# Mutating a nanobody against a recombinase helix

Target, a recombinase or one domain of it: MASKKYTYDSRNTCKPERVNVWQLNKTVKALELKVKVLERHVAHQVGLNAQQVLLNESLHDRVAELETAKWHNPVKRWFKKWVDVVTGK

Starting nanobody (VHH): QVQLVESGGGLVQAGDSLRLSCAASGLDLSTYELGWFRQAPGREREFVASISVSGVPAYGTDSVKGRFAISRDNAKNTMYLQMNSLKPEDTAVYYCAAFDLSGGHSLKIYWGQGTQVTVSS

Backbone model:
């Protein structure tokens, strides 16, 4: 546990560092620009992720349709009925 | 009940401009990242533009960037897509979306019903 000690001895007093208002303003503007760039990247990625979610849902639906269609054969349809009975359907 | 309703679509000529609006009810848009998507016949829904909570925009492709501008007006609970220099390939149903990121782990999306934009050559 590190502690910072302040004494009333002038030689050991912790002095606040001088802040250059013009330098601080430049630093703030640079940080604002970095935040804006990061916000743009996040907004772009959210849009792309949403597009991917829609594609995955569409593909999932197509797979489900194809799997249902493969039970069209009477033998496979009989087997599916048997599986449903065994699993408690 | 959350509803997003798009408006401003229609039939225009190539080179024209349109402004789409998305108004929300049952949802305060000011805390959501928002977006526009489009779906042309026979194609999957495509990301067009999004805008952060603080108003920073992003665009899906370079062909949209520079022609389209997304904006939000939190006071009116509305989002806009300004579409300039429209081309026939911009023809699609346009959907607005609000992205709920507050769940921490999953992306919940509120969708509008869509508005048709048709650009004739």
């Amino acid at each position: 546990m590190a502690s910072k000690k302040y004494t009333y001895d002038s030689r050991n007093t912790c002095k606040p560092e001088r802040v250059n208002v013009w330098q601080l303003n430049k630093t703030v503007k640079a940080l604002e620009l970095k935040v804006k760039v990061l916000e743009r990247h996040v907004a772009h990625q959210v849009g792309l992720n949403a597009q991917q979610v829609l594609l995955n849902e569409s593909l999932h639906d197509r797979v489900a349709e194809l799997e249902t269609a493969k039970w069209h054969n009477p033998v496979k349809r009989w087997f599916k009925k048997w599986v449903d009975v065994v699993t408690g359907k | 009940q959350v509803q997003l309703v798009e408006s401003g679509g229609g039939l225009v000529q190539a080179g024209d401009s349109l402004r789409l609006s998305c108004a929300a009810s049952g949802l305060d848009l000011s805390t959501y990242e928002l977006g526009w998507f489009r779906q042309a016949p026979g194609r999957e829904r495509e990301f067009v533009a999004s805008i952060s909570v603080s108003g920073v925009p992003a665009y899906g492709t370079d062909s949209v960037k520079g022609r389209f501008a997304i904006s939000r007006d939190n006071a009116k609970n509305t989002m806009y897509l300004q579409m300039n220099s429209l081309k026939p390939e911009d023809t699609a149903v346009y959907y607005c979306a609000a992205f709920d990121l507050s769940g921490g782990h999953s992306l919940k999306i509120y969708w509008g019903q869509g508005t048709q934009v048709t650009v004739s050559s």

The site is a helical stretch of the target, running from charged Lys36, Glu39 and Arg40 through a largely nonpolar middle, including Val42, Ala43, Val46 and Ala50, to Ser58. Numbering is sequential along each chain and follows no antibody scheme.

Every structure and effect on binding described here comes from computation, not experiment. Each round mutates the current lead, the best binder so far. The starting design has no reliable modelled pose.

## Round 1: phenylalanine in place of Tyr32, tryptophan in place of Phe99

No contacts can be assigned to binder Tyr32 in CDR1 or Phe99 in CDR3. Predicted affinity after the two mutations is reduced, and both are dropped. The variant also lacks a reliable pose, so contacts offer no explanation.

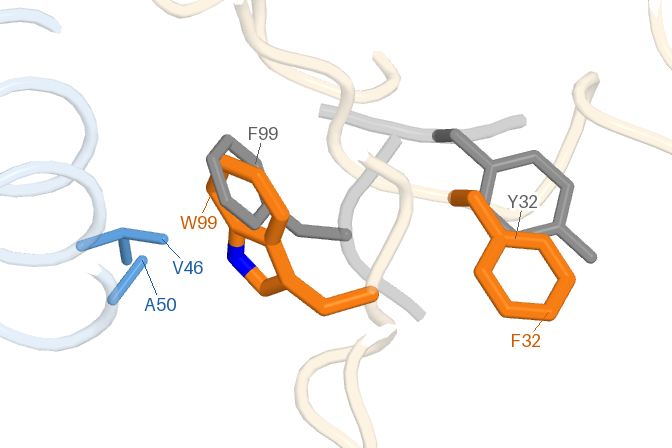
Tryptophan in place of Phe99 and phenylalanine in place of Tyr32, with old side chains gray, new ones orange, and target Val46 and Ala50 blue. Only one of the repeated predictions is pictured each time, with dashes for its possible hydrogen bonds; the description keeps to bonds found in a majority of the models.

## Round 2: histidine in place of Ser52

Binder Ser52, in CDR2, likewise has no assignable contacts. The variant is predicted to outperform the starting design and becomes the current lead. A pose emerges in which His52 rests against target Glu39 and Val42. The ring probably supplies packing surface that serine lacks.

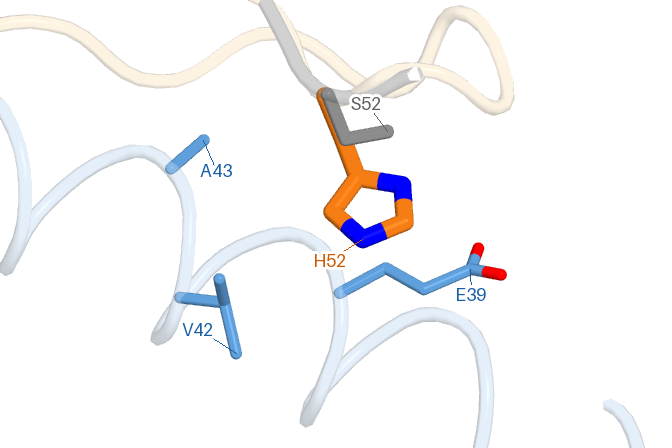
Histidine in place of Ser52, with target Glu39, Val42 and Ala43.

## Round 3: glutamine in place of Tyr59

Binder Tyr59, in CDR2, grazes target His44. Modelling suggests better binding, and the mutation is kept. Gln59 makes the same marginal contact, while binder Phe37 loses its packing against target Gly47. Neither observation explains the gain.

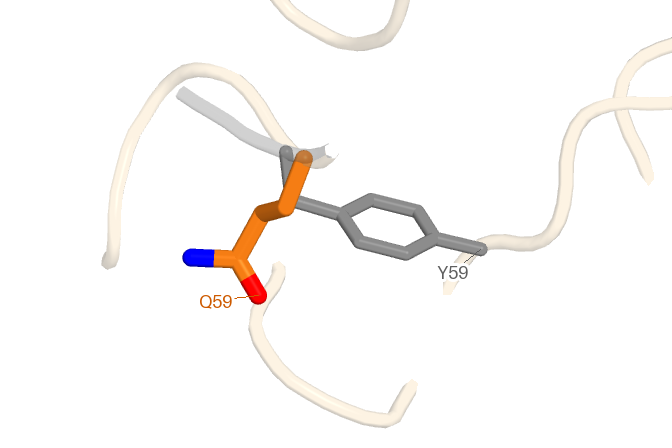
Glutamine in place of binder Tyr59.

## Round 4: isoleucine in place of Glu33, valine in place of Leu107

Binder Glu33, in CDR1, meets target Val46, and Leu107, in CDR3, lies against target Asn49 and Ala50. In predicted binding, the variant is improved, and both mutations carry forward.

Ile33 covers target Ala43 as well as Val46, Val107 makes no lasting contact, and binder Glu44 gains contact with target Leu55. Replacing a carboxylate with a hydrocarbon beside a nonpolar patch plausibly helps, although neither mutation is tested alone.

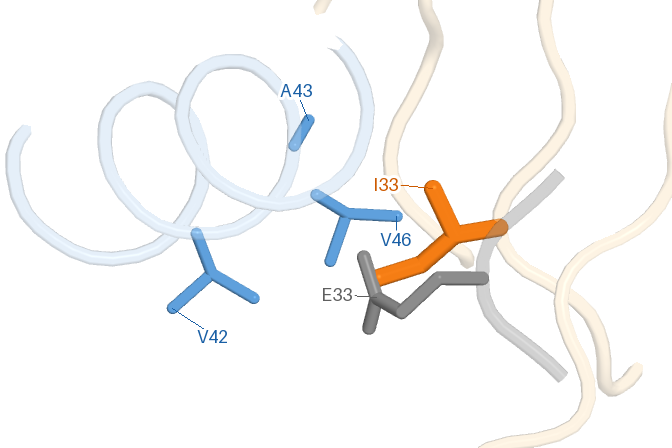
Isoleucine in place of Glu33, with target Val42, Ala43 and Val46.

## Round 5: aspartate in place of Thr31, phenylalanine in place of His52

Binder Thr31, in CDR1, has no stable contact, while His52 touches target Glu39 and Val42. Here the pair keeps predicted binding about steady and is not adopted. Asp31 stays unengaged, and Phe52 adds target Ala43, but binder Phe37 loses target Gln51. These shifts may offset each other, or either ring may serve equally well.

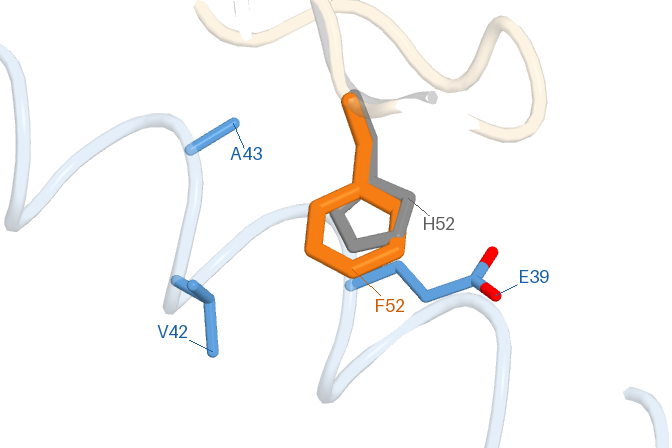
Phenylalanine in place of His52, with target Glu39, Val42 and Ala43.

## Round 6: arginine in place of Val56

Binder Val56, in CDR2, sits against target Glu39 and Arg40. Computed affinity after the mutation is reduced, so valine stays. Arg56 retains those contacts and reaches target Lys36, but brings its positive charge close to both Lys36 and Arg40. Repulsion likely outweighs the added packing.

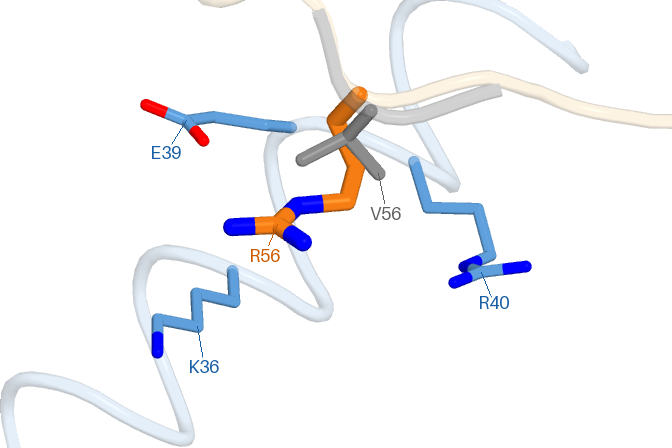
Arginine in place of Val56, with target Lys36, Glu39 and Arg40.

## Round 7: tyrosine in place of Phe99

Binder Phe99 covers target Val46 and Ala50. The variant is predicted to underperform the current lead and is set aside. Tyr99 keeps both contacts, and binder Ala58 gains one with target Arg40, so lost contacts do not explain the result. Holding a hydroxyl against this nonpolar surface may be costly.

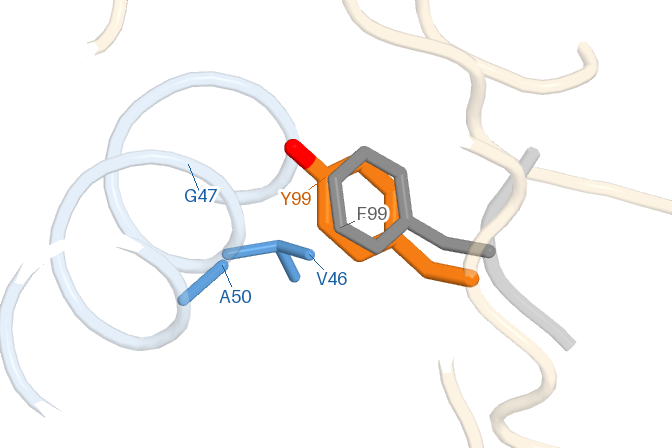
Tyrosine in place of Phe99, with target Val46, Gly47 and Ala50.

## Round 8: serine in place of Ile33, glutamine in place of Ser50

Binder Ile33 contacts target Ala43 and Val46. Ser50, in CDR2, nestles against target Ala43 and hydrogen-bonds to its backbone. Modelling suggests far poorer binding, and the pair is rejected. No reliable pose remains. Serine may give up nonpolar packing and glutamine may crowd the helix, but their effects cannot be separated.

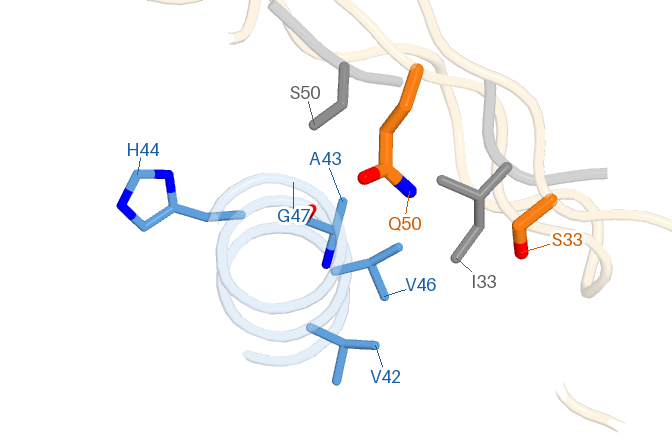
Glutamine in place of Ser50 and serine in place of Ile33, with target Val42, Ala43, His44 and Val46.

## Round 9: tryptophan in place of Ser50, arginine in place of His52

Binder Ser50 bonds to the backbone of target Ala43, and His52 meets target Glu39 and Val42. In predicted binding, the variant is severely impaired, and it is discarded. It cannot be placed with confidence. Tryptophan may be too bulky so near the target backbone, though arginine could also contribute.

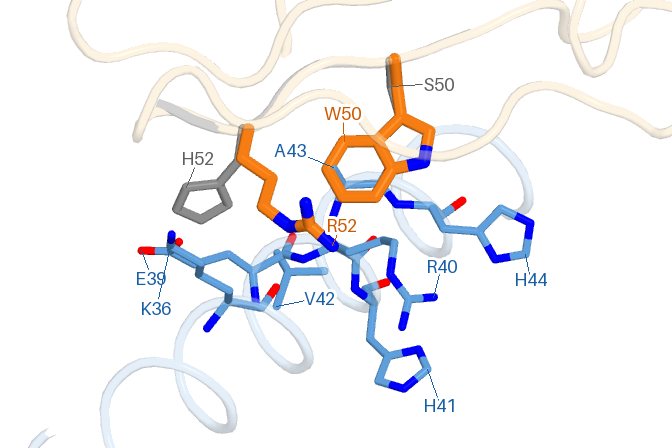
Tryptophan in place of Ser50 and arginine in place of His52, overlaid on the earlier pose, with target residues including Glu39, Val42 and Ala43.

## Round 10: glycine in place of Leu101, leucine in place of Ile109

In the binder's CDR3, Leu101 touches target Val46 and Ile109 touches target Ala50. Here the mutations leave computed binding roughly steady, and neither is retained. Gly101 has no persistent contact, and Leu109 only brushes Ala50, which suggests that both original contacts are peripheral.

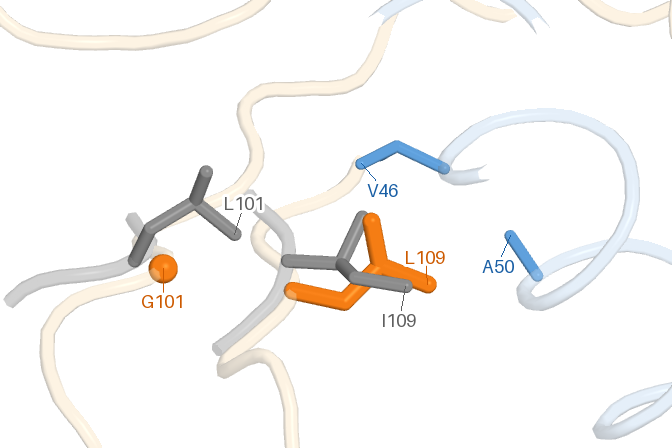
Leucine in place of Ile109 and glycine in place of Leu101, with target Val46 and Ala50.

## Round 11: threonine in place of Asp28 and Ile109, phenylalanine in place of His52, methionine in place of Val53

Binder Asp28 (CDR1) and Val53 (CDR2) lack stable contacts. His52 meets target Glu39 and Val42, and Ile109 meets target Ala50. Predicted affinity after these mutations is improved, and all four enter the current lead.

Phe52 keeps the histidine's partners, while Thr28, Met53 and Thr109 do not consistently touch the target. The contacts leave the gain unexplained, and no single mutation can be credited.

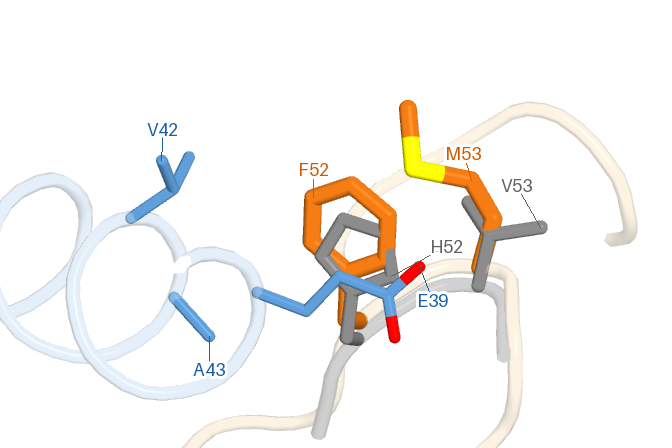
Phenylalanine in place of His52 and methionine in place of Val53, with target Glu39, Val42 and Ala43.

## Round 12: valine in place of Ile51

Binder Ile51, in CDR2, skims target Ala43. The variant approximately matches the current lead in the prediction, so isoleucine remains. Val51 touches Ala43 just as lightly, implying that the missing carbon matters little to the interface.

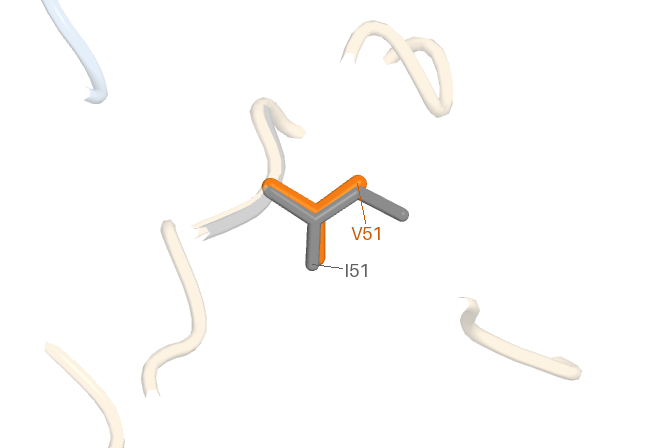
Valine in place of binder Ile51.

## Round 13: leucine in place of Phe99

Binder Phe99 lies over target Val46 and Ala50. Modelling suggests much poorer binding, and phenylalanine is retained. The variant has no dependable pose. Nonpolar character alone appears insufficient here, and the broad, flat ring probably provides a fit that leucine cannot.

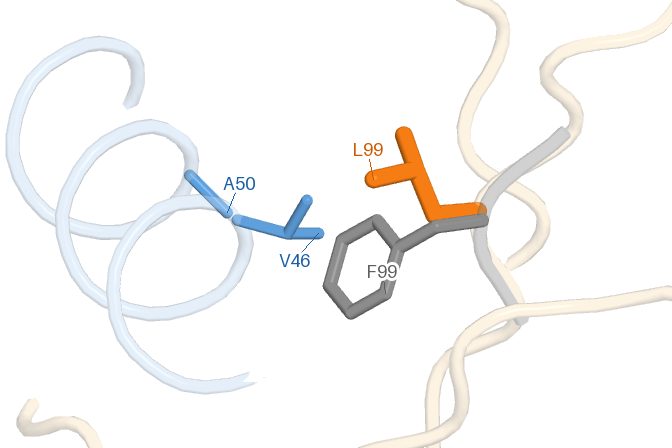
Leucine in place of Phe99, overlaid on the earlier pose, with target Val46 and Ala50.

## Round 14: threonine in place of Val56

Binder Val56 now contacts target Lys36, Glu39 and Arg40. In predicted binding, the variant is essentially unchanged, and it is not kept. The similarly shaped Thr56 packs against Glu39 and Arg40 and hydrogen-bonds to Glu39, perhaps compensating for its lost contact with Lys36.

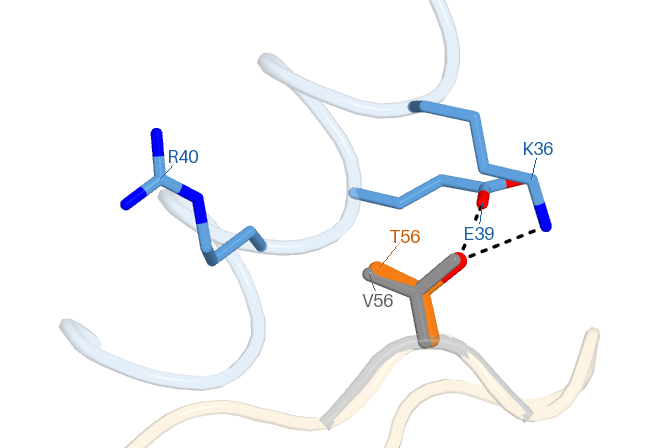
Threonine in place of Val56, with target Lys36, Glu39 and Arg40.

## Round 15: tyrosine in place of Phe52

Binder Phe52 rests on target Glu39 and Val42. Here the mutation holds expected binding about level, and the current lead stands. Tyr52 has the same partners. This partly polar setting seems to accommodate a hydroxyl better than the surroundings of binder position 99.

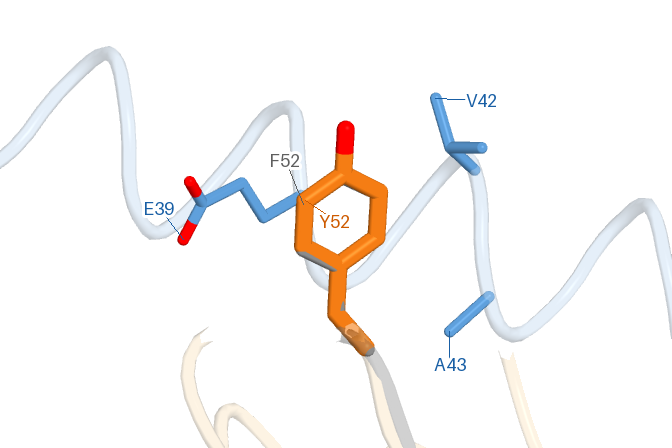
Tyrosine in place of Phe52, with target Glu39, Val42 and Ala43.

## Round 16: tyrosine in place of Leu101

Binder Leu101 contacts target Val46. Computed affinity after the mutation is about the same, and leucine stays. Tyr101 also meets Val46. Together with the glycine variant, this points to a permissive position.

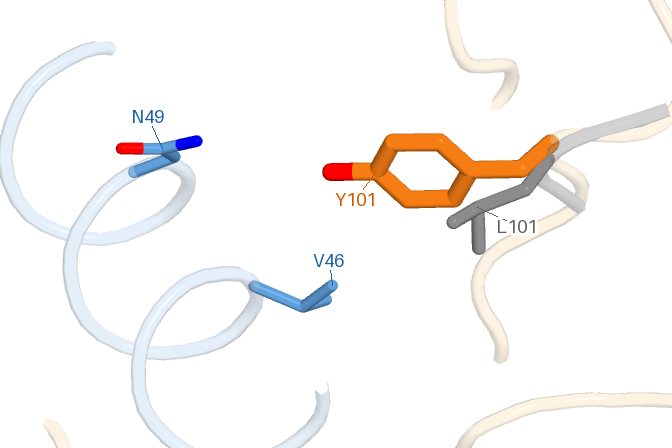
Tyrosine in place of Leu101, with target Val46 and Asn49.

## Round 17: tryptophan in place of Phe52, asparagine in place of Ser54, glycine in place of Ala58, phenylalanine in place of Leu101

In the binder's CDR2, Phe52 touches target Glu39 and Val42, Ser54 hydrogen-bonds to Glu39, and Ala58 meets target Ala43 and His44. Binder Leu101 contacts target Val46. The variant is predicted to underperform the current lead by a wide margin and is dropped.

Trp52 adds contact with Ala43 and a hydrogen bond to Glu39, while Asn54 and Phe101 preserve their predecessors' interactions. Gly58 merely grazes target Arg40. Binder Val56 loses Glu39, and binder Ser50 gains a hydrogen bond to the backbone of target His44. The new bonds may fail to offset disturbed CDR2 packing, but no mutation is isolated as the cause.

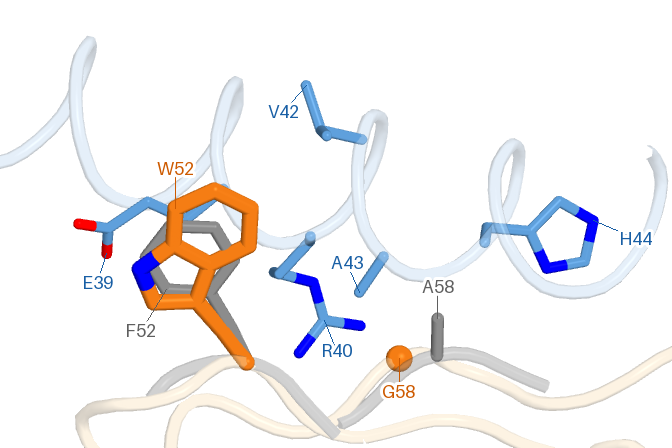
Tryptophan in place of Phe52 and glycine in place of Ala58, with target Glu39, Arg40, Val42, Ala43 and His44.

## Round 18: glutamate in place of Phe52, aspartate in place of Val56

Binder Phe52 lies against target Glu39 and Val42, and Val56 against target Lys36, Glu39 and Arg40. Modelling suggests far weaker binding, and neither mutation is kept.

Asp56 forms a salt bridge with Lys36 but loses valine's packing. Glu52 contacts Glu39 and Arg40, bringing negative charges together. Binder Ala58 loses target Ala43 and His44, while binder Ser50 gains a hydrogen bond to the His44 backbone. Repulsion and lost packing probably outweigh the new polar interactions.

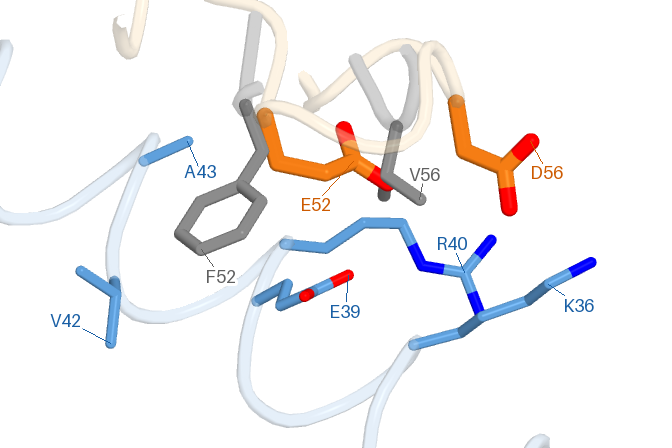
Glutamate in place of Phe52 and aspartate in place of Val56, with target Lys36, Glu39, Arg40 and Val42.

## The resulting design

The best design is the round 11 variant: QVQLVESGGGLVQAGDSLRLSCAASGLTLSTYILGWFRQAPGREREFVASIFMSGVPAQGTDSVKGRFAISRDNAKNTMYLQMNSLKPEDTAVYYCAAFDLSGGHSVKTYWGQGTQVTVSS

It carries Thr28, Ile33, Phe52, Met53, Gln59, Val107 and Thr109. Its predicted binding is far better than that of the starting design, and its modelled interface is moderately confident.

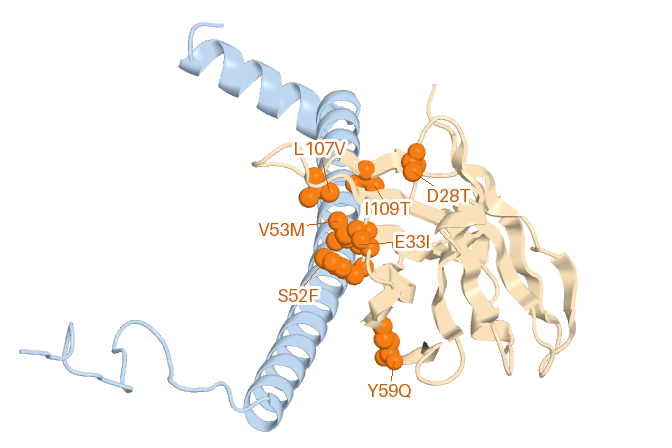
The final complex, with the target pale blue, the binder pale orange and side chains that differ from the start as orange spheres.

## What this target wants from a binder

The predictions favor nonpolar cover over target Ala43, Val46 and Ala50, supplied by binder Ile33 and Phe99. Neither tyrosine nor leucine substitutes for that phenylalanine. In CDR2, they favor histidine, phenylalanine or tyrosine at 52 and compact, uncharged valine or threonine at 56. Small Ser50 and Ala58 beside the helix, and Ser54 bonded to target Glu39, appear worth keeping, though that evidence comes from combined mutations.

Binder framework residues Phe37, Glu44, Arg45, Phe47 and Trp111 extend the modelled interface along target His44 to Ser58, but their preferences are untested. Binder positions 101 and 109 appear tolerant. The predictions argue against placing like charges near target Lys36, Glu39 or Arg40 and, less certainly, against enlarging binder Ser50 or trading close packing for extra polar bonds.